# Antibody mutations against Actinomycetes NIF3

The target is NGG1p interacting factor 3 protein (NIF3) from Actinomycetes, possibly a single domain of it: MTSARPDAPGSEGSRPLAPDASPPGRPTRSSGPLDVLVFYSPVEATETVLAAVFAAGAGAIGDYTECAWLVEGSGRFRPGSGARPAIGQVGELEELPEHRVEVVLPRHRRREVVAALRAAHPYEEPAFHVLETADIDPA

The starting antibody Fv, with residues labelled HC (heavy chain) or LC (light chain) and numbered sequentially along each chain, is: VH: EVQLVESGGGLVQPGGSLRLSCAASGYTFSIYIIHWVRQAPGKGLEWVARVFTSSGSTSYNQKFKGRFTLSVDNSKNTAYLQMNSLRAEDTAVYYCARTHLQWWGQGTLVTVSS VL: DIQMTQSPSSLSASVGDRVTITCRSSQSLEDPLGISLLHWYQQKPGKAPKLLIYTTIILQSGVPSRFSGSGSGTDFTLTISSLQPEDFATYFCSQNLGGSTTFGQGTKVEIK

Every structure and binding effect here is inferred by computation, not observed in an experiment.

Design 1. What does HC H35R, in CDR-H1, do to the starting antibody? Prediction: the design is expected to be a weaker binder. HC His35 hydrogen bonds to the target's Glu124, and with arginine there the complex cannot be modelled reliably. A positive charge sounds like a good match for glutamate, but the longer side chain may not fit where histidine does. The start remains the running best.

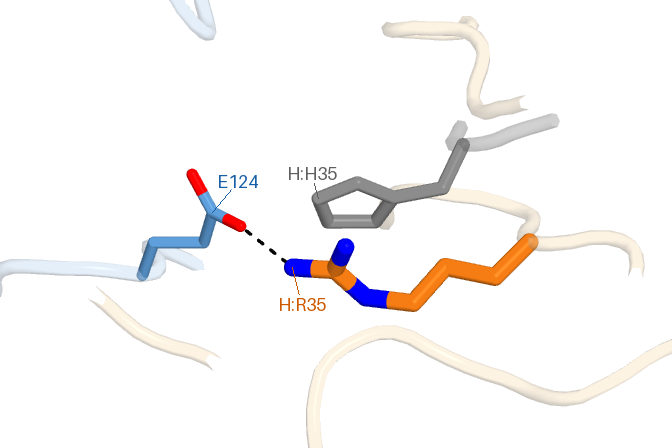
HC H35R beside the target's Glu124, with the old side chain gray, the new one orange and target residues blue, as in all the close-ups. Each close-up shows one of several predicted models, with close polar atoms joined by dashes; the discussion ignores those that don't recur across predictions.

Design 2. How does HC T58A in CDR-H2 fare together with HC H100N in CDR-H3? Prediction: a weaker binder is expected. HC Thr58 only grazes the target's Ala83, whereas HC His100 hydrogen bonds to the backbone of Arg118 and His121 and rests against Arg118, Ala119 and Glu124. No dependable structure emerges for the mutant. Losing the well-connected histidine is the likelier cause, though the pairing leaves that unproven.

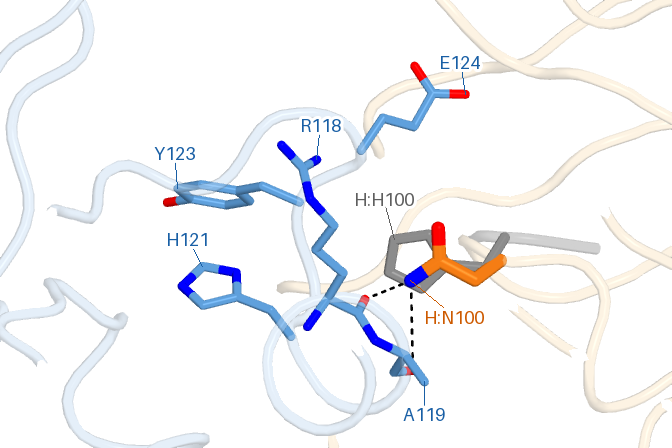
HC H100N with the target's Arg118, Ala119, His121, Tyr123 and Glu124.

Design 3. What happens with HC Y32I, in CDR-H1? Prediction: this is expected to be a much weaker binder. HC Tyr32 lies against the target's Pro122, and the isoleucine version yields no trustworthy binding mode. Aromatic rings stack well with proline, and a branched aliphatic side chain probably cannot supply the same flat face.

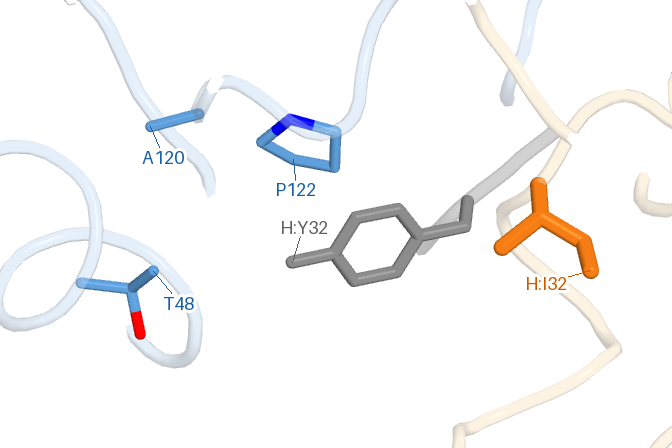
HC Y32I with the target's Thr48, Ala120 and Pro122.

Design 4. What comes of LC I57F, in CDR-L2? Prediction: the result is expected to be a stronger binder. LC Ile57 touches Arg111 and Glu112 on a target helix, and phenylalanine keeps both while also reaching Ala115. The broader ring plausibly covers more of the helix surface, even though neighboring LC Ile58 loses contact with Glu112. This becomes the running best.

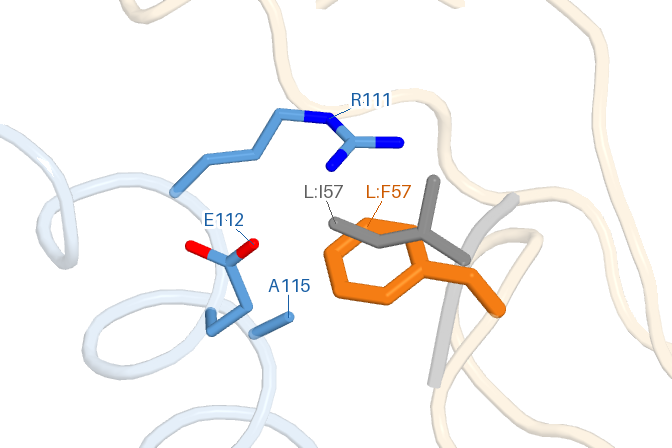
LC I57F with the target's Arg111, Glu112 and Ala115.

Design 5. How do HC S57T in CDR-H2 and LC G98R in CDR-L3 compare with the running best? Prediction: together they are expected to make a weaker binder. HC Ser57 hydrogen bonds to the backbone of the target's Glu92, while threonine bonds to that of Gly88. LC Gly98 skims Glu125, and arginine merely brushes Arg84 and Glu125. The antibody shifts, gaining contacts with Ala86 and Glu124 but losing, among others, those of HC Ile31 with Pro42 and HC Thr99 with Tyr123. Those losses may outweigh the gains.

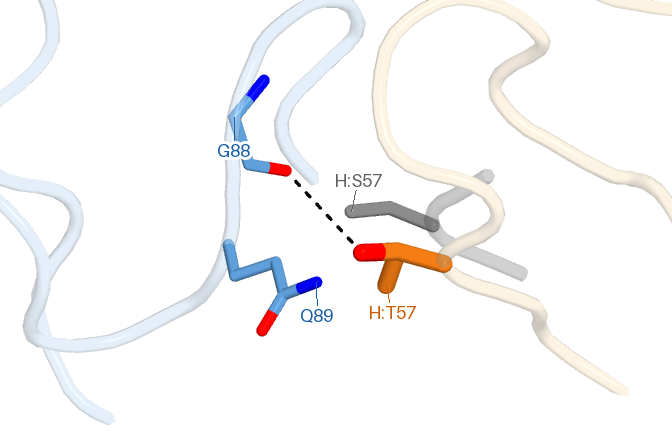
HC S57T with the target's Gly88 and Gln89, the old binder overlaid on the new pose.

Design 6. What about HC Y32F combined with LC L37F, in CDR-L1? Prediction: a much weaker binder is expected. Beforehand, HC Tyr32 meets the target's Pro122 and LC Leu37 meets Arg118; afterwards, the antibody's placement is too uncertain to interpret. The HC mutation removes only a hydroxyl, so crowding by the new ring near Arg118 is a reasonable suspicion, though this design cannot separate the two.

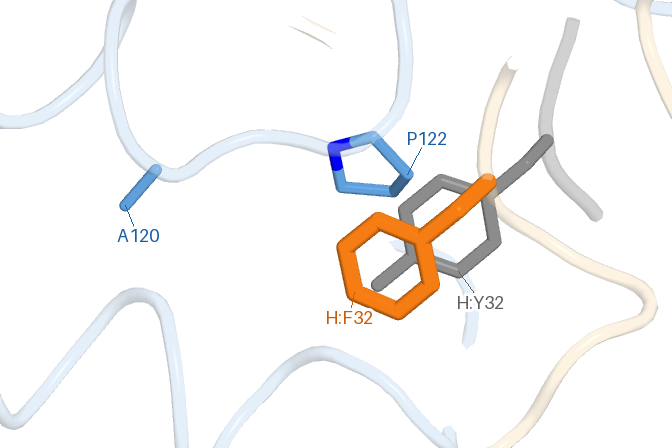
HC Y32F with the target's Ala120 and Pro122.

Design 7. What is the effect of LC G99L, in CDR-L3? Prediction: it is expected to give a weaker binder. LC Gly99 has only a glancing contact with the target's Glu125. Leucine settles against Arg84, and LC Thr55 picks up Ala115, so the contacts do not explain the decline. The loop may need glycine's flexibility or small size.

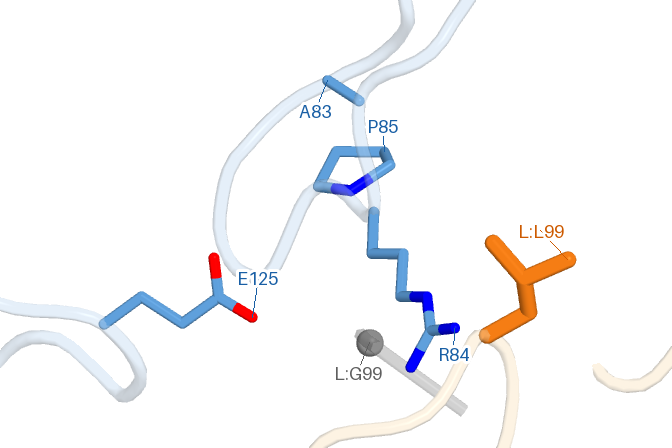
LC G99L with the target's Ala83, Arg84, Pro85 and Glu125.

Design 8. Where do HC H35N and LC T55L, in CDR-L2, lead? Prediction: this pair is expected to be a much weaker binder than the running best. HC His35 supplies a hydrogen bond to the target's Glu124, and LC Thr55 sits against Arg118. The mutant has no reliable docked structure. Asparagine may be too short to reach the glutamate, leucine may be too bulky beside the helix, or both.

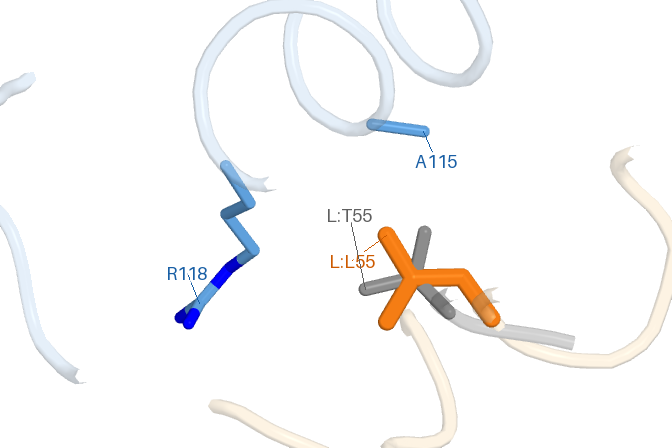
LC T55L with the target's Ala115 and Arg118.

Design 9. What follows from HC S55R in CDR-H2 plus LC G99N? Prediction: the combination is expected to be a weaker binder. HC Ser55 touches and hydrogen bonds to Glu94 on a target strand, and arginine forms a salt bridge there instead. LC Asn99 leans on Arg84, where glycine only skimmed Glu125, and the binding orientation moves. A new salt bridge does not guarantee a better design overall.

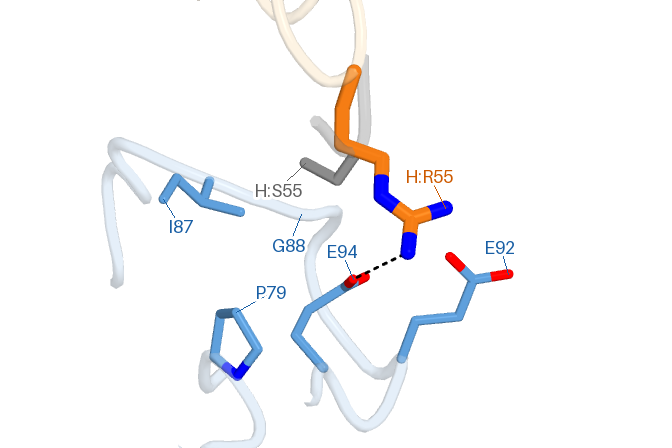
HC S55R with the target's Pro79, Ile87, Gly88, Glu92 and Glu94.

Design 10. And LC G99N on its own? Prediction: it is expected to be a weaker binder. Asparagine trades glycine's faint contact with the target's Glu125 for a faint one with Ile87. This mutation could therefore account for design 9 without any harm from the arginine. With both a polar and a hydrophobic replacement faring worse, the position seems to prefer glycine itself.

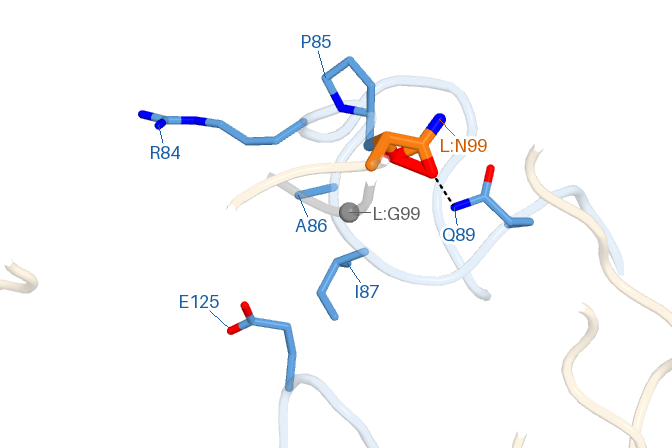
LC G99N with the target's Arg84, Pro85, Ala86, Ile87, Gln89 and Glu125.

Design 11. How does LC I58L in CDR-L2 do alongside LC S100D in CDR-L3? Prediction: the design is expected to be a stronger binder. Leucine contacts the target's Ala115 just as isoleucine does, and neither serine nor aspartate at LC 100 holds a lasting contact with the target. The antibody repositions, but the contacts offer no clear explanation, and neither mutation can be credited alone. Both enter the running best.

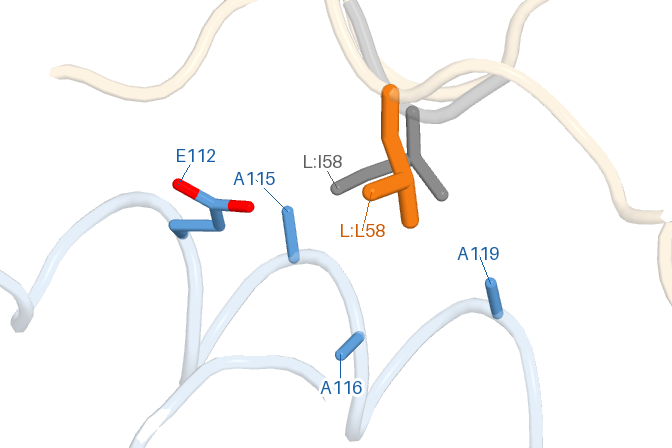
LC I58L with the target's Glu112, Ala115, Ala116 and Ala119.

Design 12. What if HC Y32F is paired with HC S55I? Prediction: this is expected to be about as strong a binder as the running best. HC Phe32 keeps tyrosine's contact with the target's Pro122, suggesting that the ring matters more than the hydroxyl and casting more suspicion on LC L37F in design 6. HC Ile55 gives up serine's contact and backbone hydrogen bond with Glu94 for a hydrophobic contact with Phe77. Elsewhere, LC Gly99 gains a backbone hydrogen bond to Glu125 and HC Ser57 loses Pro79. The exchanges appear to balance, and neither mutation is kept.

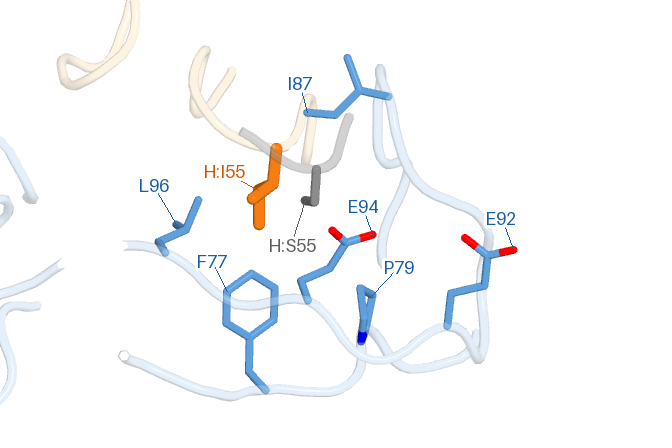
HC S55I with the target's Phe77, Pro79, Ile87, Glu92, Glu94 and Leu96.

Design 13. What does LC I35Y, in CDR-L1, bring? Prediction: a weaker binder is expected. LC Ile35 nestles against the target's Arg111 and Val114. Tyrosine retains these, adds Ala115 and hydrogen bonds to the Arg111 backbone. However, the antibody moves: HC Phe52 gains Pro85 and Ala86, but HC His35 loses its hydrogen bond to Glu124, and contacts from HC Ser55 and HC Ser57 go too. The larger side chain seems to buy local contact at the expense of the heavy chain's fit.

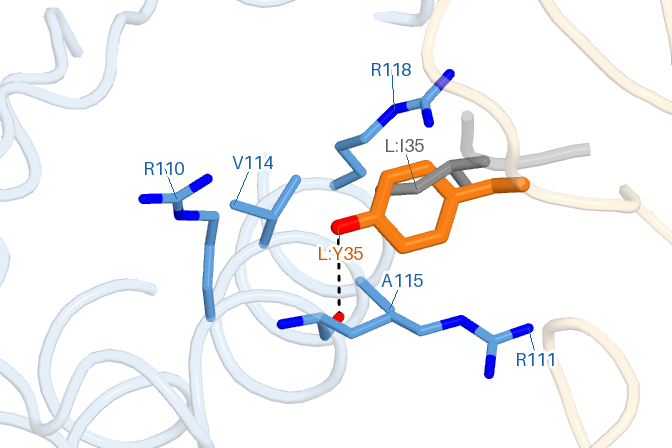
LC I35Y with the target's Arg110, Arg111, Val114, Ala115 and Arg118.

Design 14. What does HC S57T do by itself? Prediction: it is expected to be neither a stronger nor a weaker binder. In the running best, HC Ser57 rests on the target's Pro79, while threonine only brushes Pro85. The position seems tolerant, which points toward LC G98R as the trouble in design 5, although the background has since changed. The running best stays as it is.

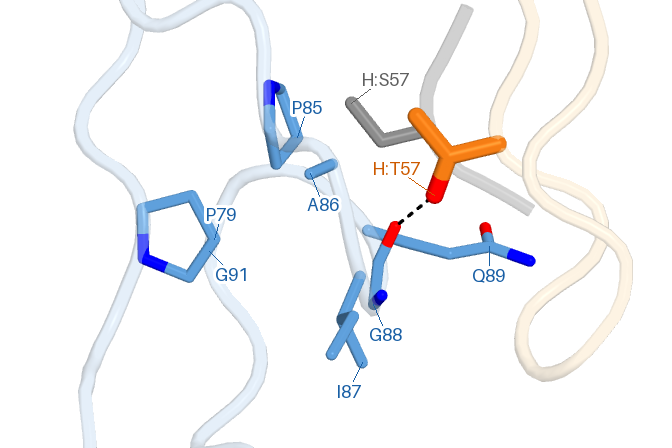
HC S57T with the target's Pro79, Pro85, Ala86, Ile87, Gly88, Gln89 and Gly91.

Design 15. How does HC S57T fare with HC I33Y, in CDR-H1? Prediction: the pair is expected to make a stronger binder. HC Ile33 contacts the target's Glu124, and tyrosine extends that to Tyr123. HC Thr57 leaves serine's Pro79 contact and lightly touches Gly91, Glu92 and Glu94, while HC Phe52 gains Glu94. Since HC S57T alone changes little, the tyrosine probably drives the gain by covering more of this target loop. Both mutations join the running best.

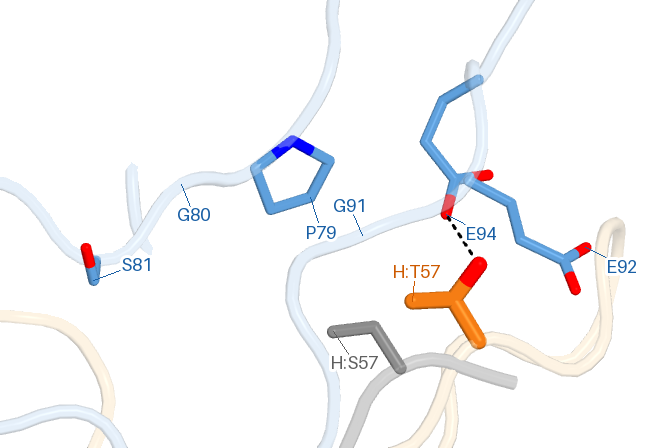
HC S57T with the target's Pro79, Gly80, Ser81, Gly91, Glu92 and Glu94.

Design 16. What results from HC Y32S with LC D31L, in CDR-L1? Prediction: this is expected to be a much weaker binder. Serine loses HC Tyr32's hold on the target's Pro122, and leucine reduces LC Asp31's salt bridge with Arg118 to simple contact. The complex rearranges, and HC Arg50 gains a salt bridge with Glu124, but HC Tyr33 loses Tyr123 and HC His35 loses its Glu124 hydrogen bond. Either mutation could be responsible, as each removes chemistry well matched to its partner.

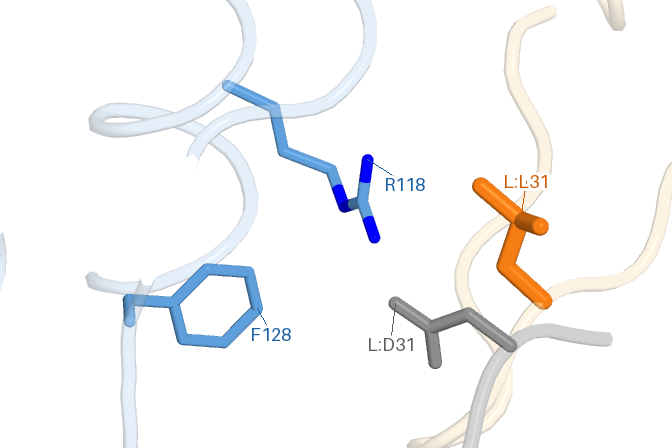
LC D31L with the target's Arg118 and Phe128.

The overall best is design 15, carrying HC I33Y and S57T with LC I57F, I58L and S100D. It is expected to be a much stronger binder than the start, though its modelled interface is only moderately certain.

Its sequence is: VH: EVQLVESGGGLVQPGGSLRLSCAASGYTFSIYYIHWVRQAPGKGLEWVARVFTSSGTTSYNQKFKGRFTLSVDNSKNTAYLQMNSLRAEDTAVYYCARTHLQWWGQGTLVTVSS VL: DIQMTQSPSSLSASVGDRVTITCRSSQSLEDPLGISLLHWYQQKPGKAPKLLIYTTFLLQSGVPSRFSGSGSGTDFTLTISSLQPEDFATYFCSQNLGGDTTFGQGTKVEIK

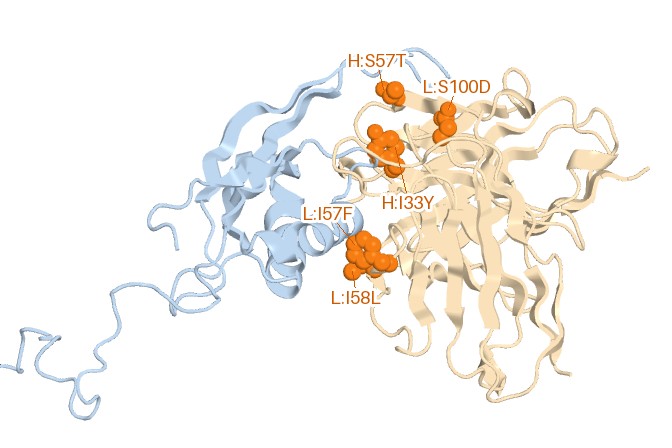
The whole final complex, with the target pale blue, the binder pale orange and side chains that differ from the start as orange spheres.

So what does NIF3 want from a binder? Along the target loop from His121 to Glu125, the predictions favor aromatic rings at HC 32, against Pro122, and HC 33, against Tyr123 and Glu124. They also favor keeping HC His35 for its hydrogen bond to Glu124, and HC His100 which, with HC Thr99 and HC Gln102, hydrogen bonds to the target's backbone.

On the helix from Arg111 to Ala119, the predictions favor phenylalanine at LC 57 and aliphatic side chains at LC 35 and LC 58. Around Arg118, the best design retains LC Asp31's negative charge, LC Leu37 and LC Thr55, though these are only ever mutated in pairs with other positions. HC 55 and HC 57 look more forgiving.

The predictions argue against losing the ring at HC 32, replacing LC Gly99, or adding bulk at HC 35 or LC 35. A new contact appears to be worth little if it costs the heavy chain its hold on Pro122, Tyr123 and Glu124.